The binder covers a patch of strands and neighbouring loops on a sporulation protein from Clostridia, where aromatic and aliphatic side chains lie among charged ones. Every structure and effect described here comes from computational prediction of the interface, not from measurement.

Target sequence: MSVSERFMTAMELPGDLSCKAPIITITGPSQVQIENYKSILSYTSEKLIVVTCQGRVILQGKNLEIFHYTTWEMEIKGQILSVMLERV

Starting antibody Fv: VH: QVQLVQSGAEVKKPGSSVKVSCKASGGTFIITSDSWVRQAPGQGLEYLGEVFLSSGKANYNKKFKGRVTITADKSTSTAYMELSSLRSEDTAVYYCARNVLGYNEPASTFEYWGQGTMVTVSS VL: DVVMTQSPLSLPVTLGQPASISCRSSQSLLHDNDDSLLNWFQQRPGQSPRRLIYKASNRSSGVPDRFSGSGSGTDFTLKISRVEAEDVGVYYCMQDLHRPYTFGQGTKLEIK

Co-folded model of the target and the binder:
């Protein structure tokens, strides 16, 4: 398979074409917004693990709280110490 | 298995207030929001607003702004909807519905519904 | 507010035949180019509503596969491939992209 055929085939493959990259907005040390999340894996006042189609977003901090959410976005408040992207 | 149980039917006079409760039992939610939807006799569904049980953040349909207050007691997994300055057109069945965010599941909108509470406003 | 318009409002159907309900929104319900935040609910006589479809085409748990949703953007369809007696009730579309969330007027499905 030529390089051009591999690019065309990969660009036209179904399935993950609907996978939207997470958009993470960090506002100061106290607020994180995550768009295009799939689910959560773990949630405590010190650690939140959010699953996305591209991997996990891991928040560490103190008094973490999911302040509100919709089916596609969430807003986290608290003392944000770190935000880590764990790729799949 | 999650059940939402609402408080019983109420008969109210115009100008008064009503407060309907909605309690979840039988399941564990990591995070939930409680929404309220009403249905006048023979009519369609109408959204009133919501509250996030943990944070207390509420959002209201502007049609009811000033008359509706939605609150929560997260320790009992109970939400409350209060409608004030009642009019005859507020006669309806009031449903609670819960949006849930659990582990390893997509967030959902109106996945669980209460049995409904009939509120009749008459002189 | 986003206006949701259903048609038909009354839908008599013969048992075993297909049924189709249309819903149109006054604004696009596309969230990100692929997902449309459109839901379908069924309300059987005397019962609370039950969600059938979310994000335009995904069946909720426990919903028979004779129910399917399609459409994107502003135009959506709920189909029942073979109507059964227990399908009698009122069907509502609802959008959950823009607050306040809004419902269509409802479509009453009856067996003729």
């Amino acid at each position: 398979m030529s390089v051009s055929e591999r690019f065309m085939t990969a660009m036209e493959l179904p399935g993950d074409l609907s996978c939207k990259a997470p958009i993470i907005t960090i506002t100061g040390p106290s607020q994180v917004q995550i768009e295009n999340y799939k689910s959560i894996l773990s949630y405590t006042s010190e650690k939140l693990i959010v699953v996305t189609c591209q991997g996990r977003v891991i928040l560490q901090g103190k008094n973490l709280e999911i302040f509100h959410y919709t089916t596609w976005e969430m807003e986290i408040k608290g003392q944000i110490l770190s935000v880590m992207l764990e790729r799949v | 298995q999650v059940q939402l149980v609402q408080s019983g039917a109420e008969v109210k006079k115009p100008g008064s207030s009503v407060k309907v409760s909605c309690k979840a039992s039988g399941g564990t939610f990591i995070i939930t929001s409680d929404s309220w939807v009403r249905q006048a006799p023979g009519q369609g569904l109408e959204y009133l607003g919501e509250v996030f049980l943990s944070s207390g953040k509420a959002n209201y349909n502007k049609k009811f702004k000033g008359r509706v207050t939605i609150t929560a007691d997260k320790s009992t997994s109970t939400a409350y909807m209060e409608l004030s300055s009642l009019r005859s057109e507020d006669t309806a069945v009031y449903y609670c519905a819960r949006n849930v965010l659990g582990y390893n599941e997509p967030a959902s909108t109106f996945e669980y519904w209460g049995q409904g509470t009939m509120v009749t406003v008459s002189s | 507010d986003v206006v949701m318009t259903q048609s038909p409002l009354s839908l008599p159907v013969t048992l075993g035949q297909p049924a189709s309900i249309s819903c149109r929104s006054s604004q696009s319900l596309l969230h990100d180019n692929d997902d449309s935040l459109l839901n379908w609910f069924q309300q059987r006589p005397g019962q609370s509503p039950r969600r059938l479809i979310y994000k335009a085409s995904n069946r909720s748990s426990g919903v028979p596969d004779r129910f399917s949703g399609s459409g994107s953007g502003t135009d959506f369809t709920l189909k029942i491939s073979r109507v059964e007696a227990e399908d009698v009730g009122v069907y509502y579309c609802m959008q959950d992209l823009h607050r306040p969330y809004t419902f269509g007027q409802g479509t009453k499905l009856e067996i003729k």

Binder residues are marked HC (heavy chain) or LC (light chain) and numbered sequentially along each chain; unmarked residues are the target's. Each mutant is made from the best design so far, and only improvements carry forward.

Q: In the model, do HC F52I, L101I and P106T tighten or loosen the complex?

A: They loosen it. HC Phe52 normally rests on His68 and Tyr69, and HC Leu101 on Ile40 and Tyr69, while HC Pro106 grazes the surface. The mutant has no reliable pose, so poorer packing around Tyr69 is only an inference.

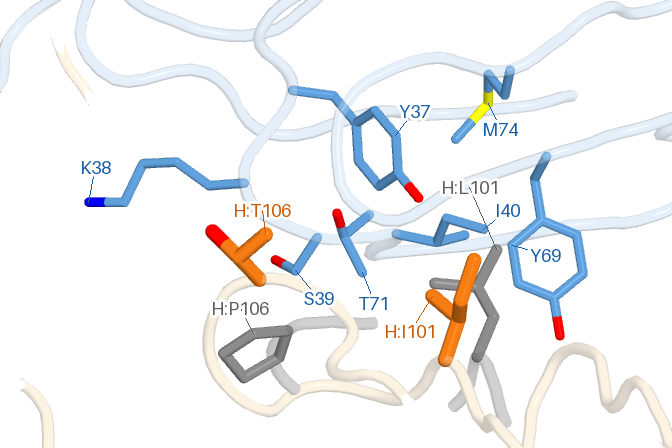
HC L101I and P106T near Ile40 and Tyr69, with old side chains gray, new ones orange and target residues blue. Dashes in these pictures mark polar contacts in a single prediction; the text counts only contacts that most of the models share.

Q: If HC S55Y and P106N were the only changes, would predicted binding stay the same?

A: No, it would fall sharply. HC Ser55 in CDR-H2 hydrogen-bonds to Glu65 and the Phe67 backbone. Tyrosine may be too bulky there, though its placement is uncertain.

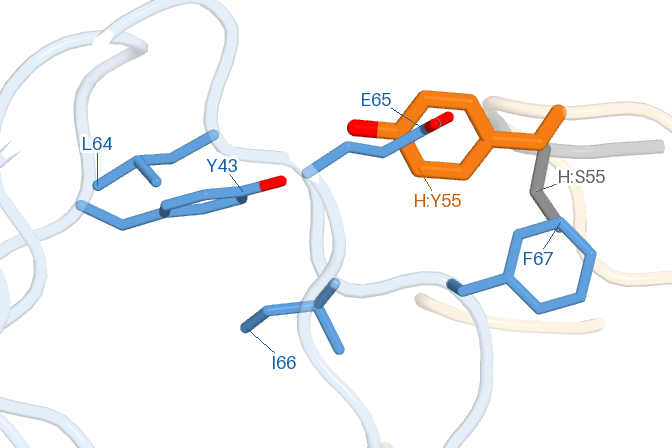
HC S55Y, laid onto the earlier pose, near Glu65 and Phe67.

Q: Do HC S55E and L101R with LC D32Y compromise predicted binding?

A: Yes, severely. No dependable pose emerges, but glutamate could repel Glu65, and arginine would bring charge between Ile40 and Tyr69. LC Asp32, which touches Lys20, is also replaced.

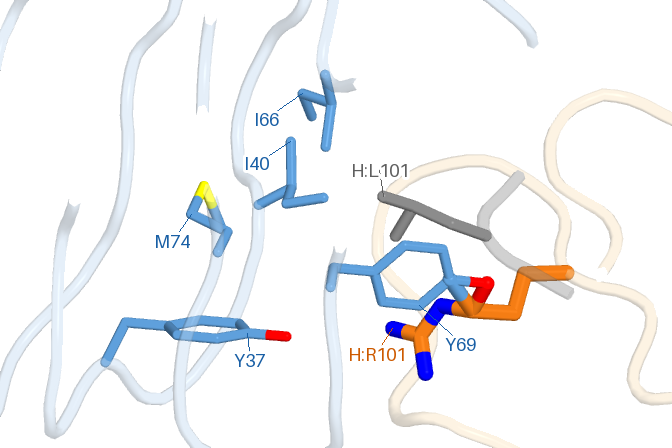
HC L101R near Ile40, Ile66 and Tyr69.

Q: Do HC F52R, S54R and Y103W tighten or loosen the modelled complex?

A: They loosen it greatly. They replace the ring on His68 and Tyr69, a hydrogen-bond partner of Glu65, and the CDR-H3 tyrosine lying along Ile40 to Ser42. Without a trustworthy pose, the cause stays open.

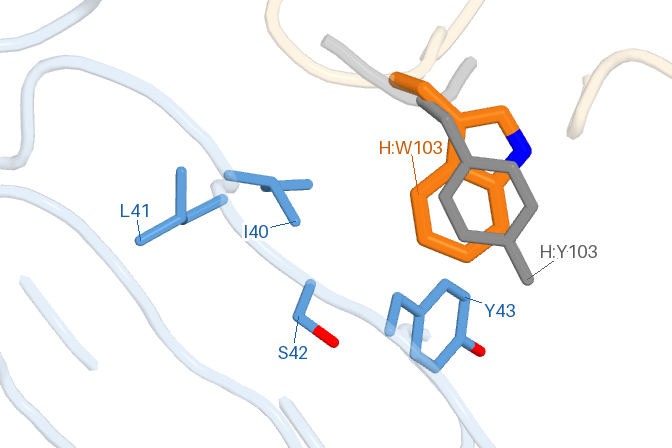
HC Y103W beside Ile40, Leu41, Ser42 and Tyr43.

Q: With only HC T32M and F52A changed, would predicted binding hold steady?

A: No, it would decrease. HC Thr32 only brushes Tyr69, whereas HC Phe52 lies against it and His68. Alanine probably cannot fill the ring's space, although the new arrangement is uncertain.

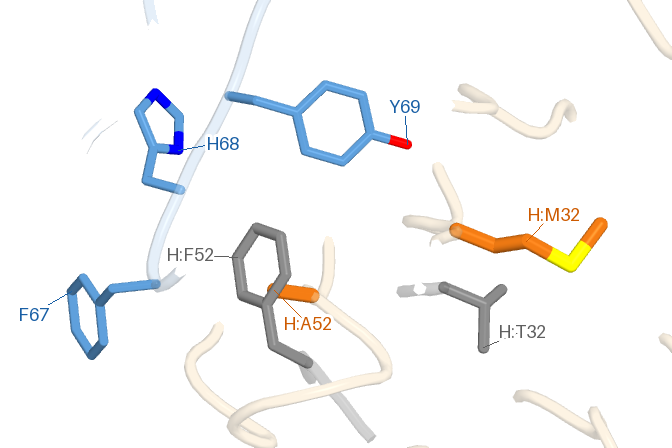
HC F52A and T32M near Phe67, His68 and Tyr69.

Q: Do HC N99V and Y103S with LC H31W compromise computed binding?

A: Yes, heavily. Beforehand, the HC Asn99 backbone bonds to Tyr69, HC Tyr103 covers the Ile40 strand, and LC His31 meets Asn36 and Trp72. Serine may cover too little and tryptophan may crowd, but the model settles on no clear pose.

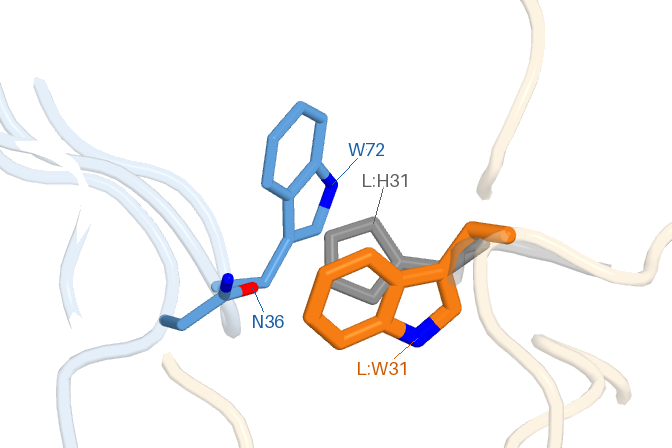
LC H31W, laid onto the earlier pose, near Asn36 and Trp72.

Q: In the model, do HC I31V and K57Y tighten or loosen the complex?

A: They tighten it greatly, and both carry forward. HC Val31 in CDR-H1 keeps the packing on Tyr43, Ile66 and Tyr69 and adds a backbone hydrogen bond to Tyr69. HC Tyr57 reaches Phe67 and His68, where lysine meets only Phe67. A ring plausibly suits this aromatic stretch, though neither substitution is tested alone.

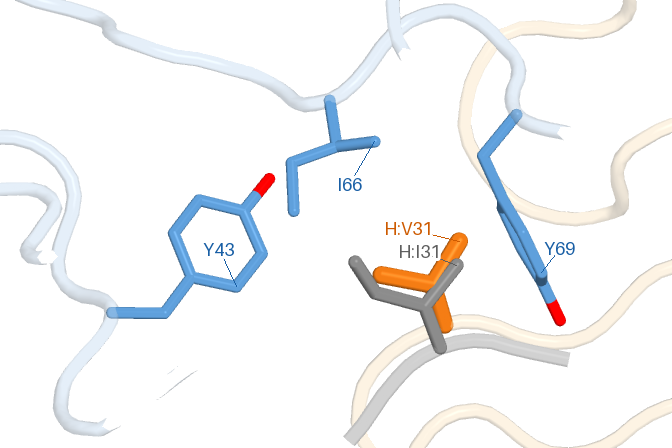
HC I31V near Tyr43, Ile66 and Tyr69.

Q: If HC V31Q and L101G were the only differences, would predicted binding stay the same?

A: No, it would drop steeply. The binder shifts pose: HC Gln31 trades hydrophobic packing for a backbone bond to Ser39, and HC Gly101 loses leucine's hold on Ile40 and Tyr69. The original nonpolar pair probably helps seat the binder.

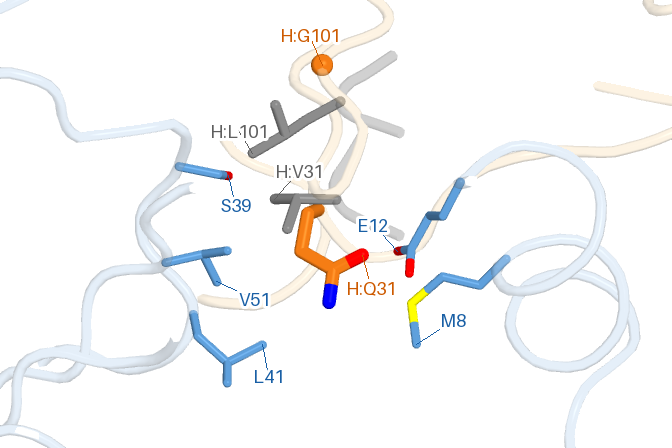
HC V31Q and L101G near Ser39 and Leu41, with the old binder laid onto the new pose.

Q: Do HC I30V and T109P with LC N33D compromise predicted binding?

A: No, they improve it and are kept. HC Val30 still rests on Ile40 and Tyr43, and HC Pro109 settles against Thr71, which threonine only skims. LC Asp33 turns a faint contact with Lys20 into a hydrogen bond to its backbone. Either closer contact may contribute.

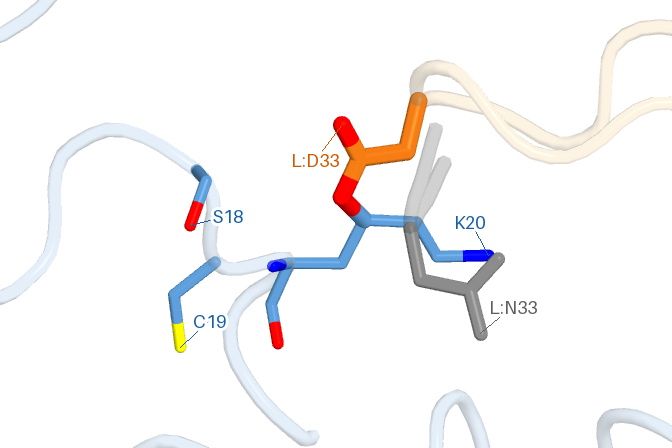
LC N33D near Ser18, Cys19 and Lys20, with the old binder laid onto the new pose.

Q: Do HC G102R and F110M tighten or loosen the modelled complex?

A: They tighten it and join the best design so far. Neither new CDR-H3 residue holds the target steadily, so direct contacts do not explain the gain. Elsewhere, HC Ser33 bonds to Tyr69 and LC Asp96 to Thr71, while HC Val31 and HC Leu101 lose their backbone bonds to Tyr69.

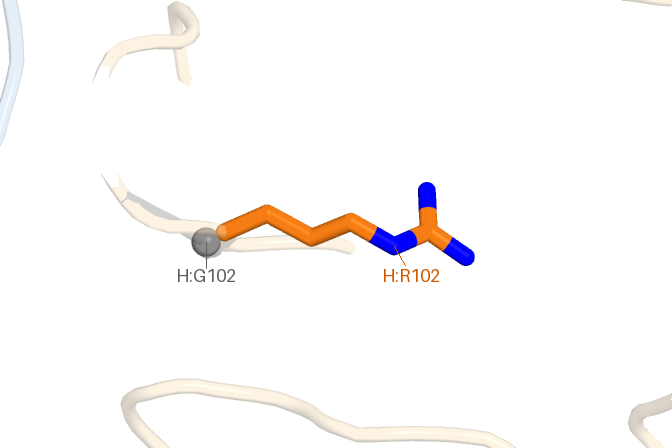
HC G102R, with no target residue close enough to draw.

Q: With only LC H31N and L97V changed, would predicted binding remain the same?

A: Yes, roughly. Both smaller residues retreat from Trp72, and the hydrogen bonds from LC His31 to Lys20 and Asn36 disappear. Heavy-chain contacts gained with Tyr43 and Thr71 may compensate.

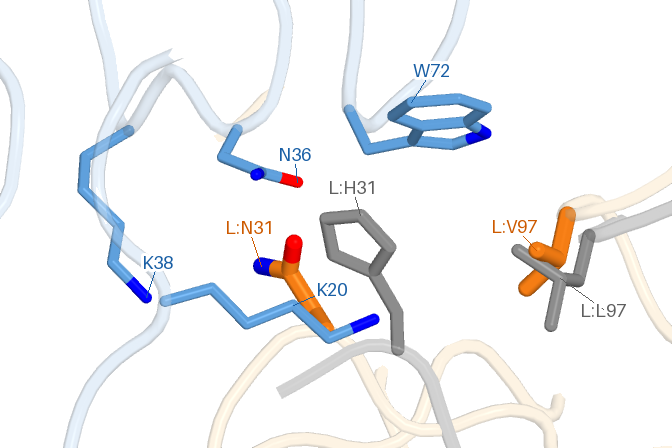
LC H31N and L97V near Lys20, Asn36 and Trp72.

Q: Do LC D32V and D33T compromise computed binding?

A: No, they about match the best design so far. LC Val32 leans on Lys20 and Asn36, while LC Thr33 gives up the contact with Ser18. Salt bridges from LC Asp32 and LC Asp35 to Lys38 vanish, suggesting that they are dispensable.

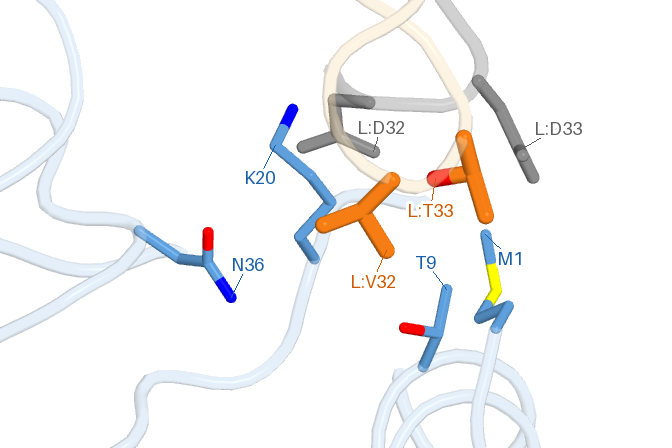
LC D32V and D33T near Lys20 and Asn36, with the old binder laid onto the new pose.

Q: In the model, do HC S54Y and V100W tighten or loosen the complex?

A: They loosen it. Glu65 loses its hydrogen bonds to HC positions 54 and 55, and HC Trp100 only grazes Tyr69, as valine does. The larger rings seem to cost polar contacts while adding little packing of their own.

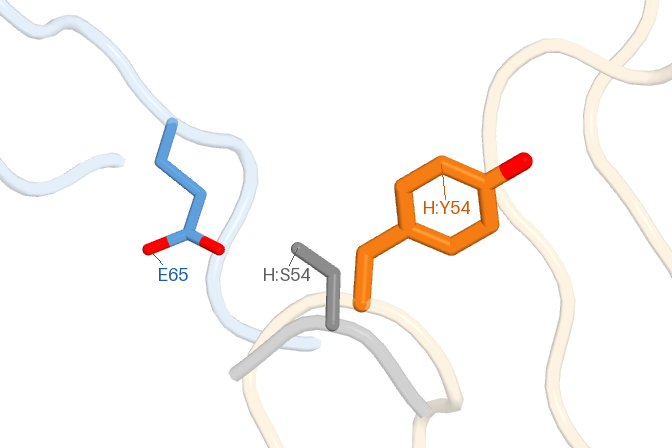
HC S54Y beside Glu65.

Q: If HC S55K and E105S with LC H31Y were the only changes, would predicted binding hold?

A: No, it would decrease. HC Lys55 touches Glu65 and Phe67 but lacks serine's hydrogen bonds, a plausible cause. HC position 105 stays peripheral, and LC Tyr31 swaps a bond to Asn36 for one to the Tyr37 backbone.

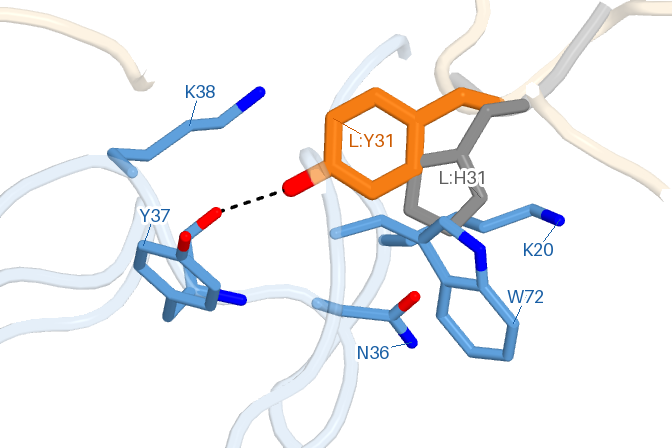
LC H31Y near Asn36, Tyr37 and Trp72.

Q: Do HC L101D and A107K with LC R99P compromise predicted binding?

A: Yes, severely. HC Asp101 keeps Tyr69 but loses Ile40, HC Lys107 extends from Tyr69 to Thr70 and Thr71, and LC Pro99 drops a marginal contact. Putting a charge in leucine's hydrophobic site is probably costly.

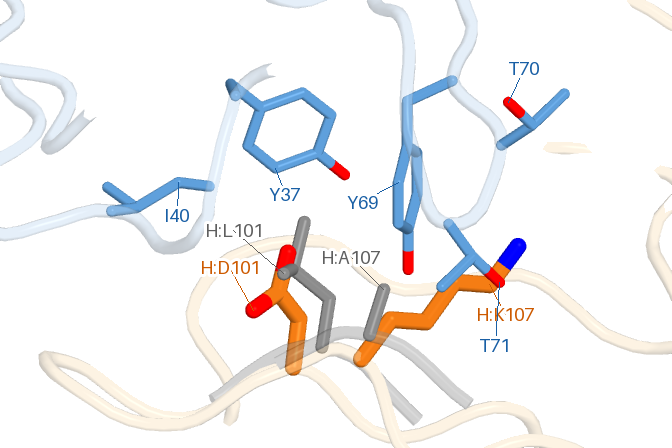
HC A107K and L101D near Ile40, Tyr69 and Thr71.

Q: Do HC F52Y and Y103F tighten or loosen the modelled complex?

A: Neither; it is essentially unchanged. Both rings keep their packing. HC Tyr52 gains a hydrogen bond to the Tyr69 backbone as HC Phe103 loses one to the Tyr43 backbone. The hydroxyls may matter little, or their effects may cancel.

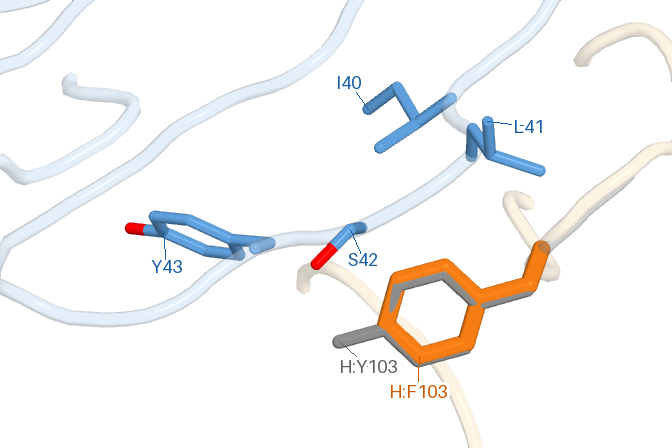
HC Y103F beside Ile40, Leu41, Ser42 and Tyr43.

Q: With only HC V100E and LC D32R changed, would predicted binding stay the same?

A: No, it would decrease. HC Glu100 gains a backbone bond to Tyr69 and LC Arg32 pairs with Glu35, but both Lys38 salt bridges go. Since an earlier mutant tolerates that loss, the contacts do not fully explain this result.

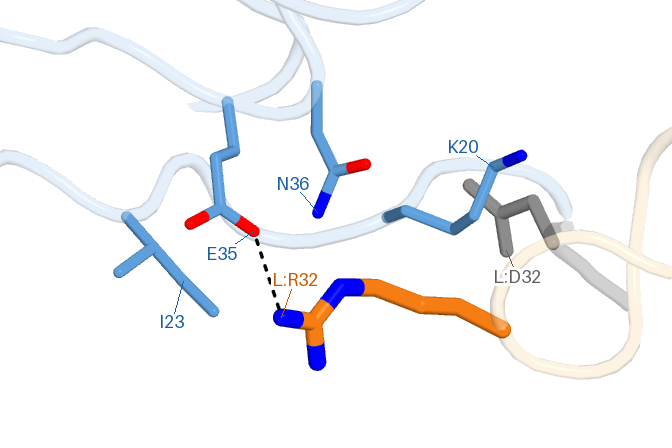
LC D32R near Lys20, Ile23 and Glu35, with the old binder laid onto the new pose.

The best design overall carries HC I30V, I31V, K57Y, G102R, T109P and F110M with LC N33D, and its predicted binding is far better than the start's.

Final sequence: VH: QVQLVQSGAEVKKPGSSVKVSCKASGGTFVVTSDSWVRQAPGQGLEYLGEVFLSSGYANYNKKFKGRVTITADKSTSTAYMELSSLRSEDTAVYYCARNVLRYNEPASPMEYWGQGTMVTVSS VL: DVVMTQSPLSLPVTLGQPASISCRSSQSLLHDDDDSLLNWFQQRPGQSPRRLIYKASNRSSGVPDRFSGSGSGTDFTLKISRVEAEDVGVYYCMQDLHRPYTFGQGTKLEIK

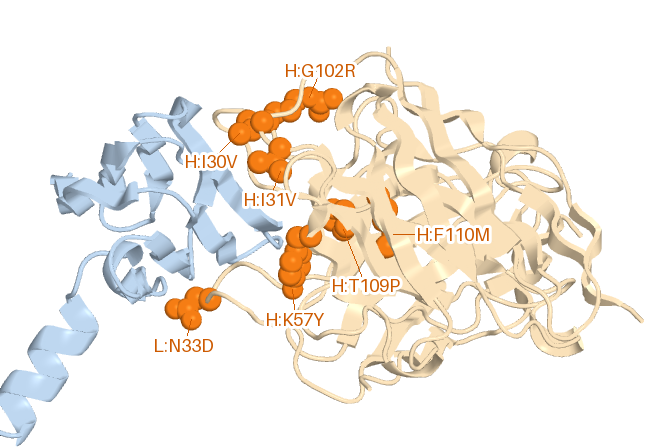
The final complex, target pale blue and binder pale orange, with side chains that differ from the start as orange spheres.

The predictions favor heavy-chain packing around Ile40, Tyr43 and Ile66 to Tyr69, although grouped substitutions make each position's preference an inference. That means valines at HC 30 and 31, leucine at HC 101, tyrosine at HC 57, and phenylalanine or tyrosine at HC 52 and 103. Small serines at HC 54 and 55 supply the hydrogen bonds to Glu65 and the Phe67 backbone.

The light-chain contacts near Lys20, Lys38 and Trp72 appear more forgiving, though mutants with larger residues at LC 31 or 32 fare worse. Above all, the predictions argue against removing the ring at HC 52, adding bulk or charge at HC 54 and 55, and shrinking or charging HC 101.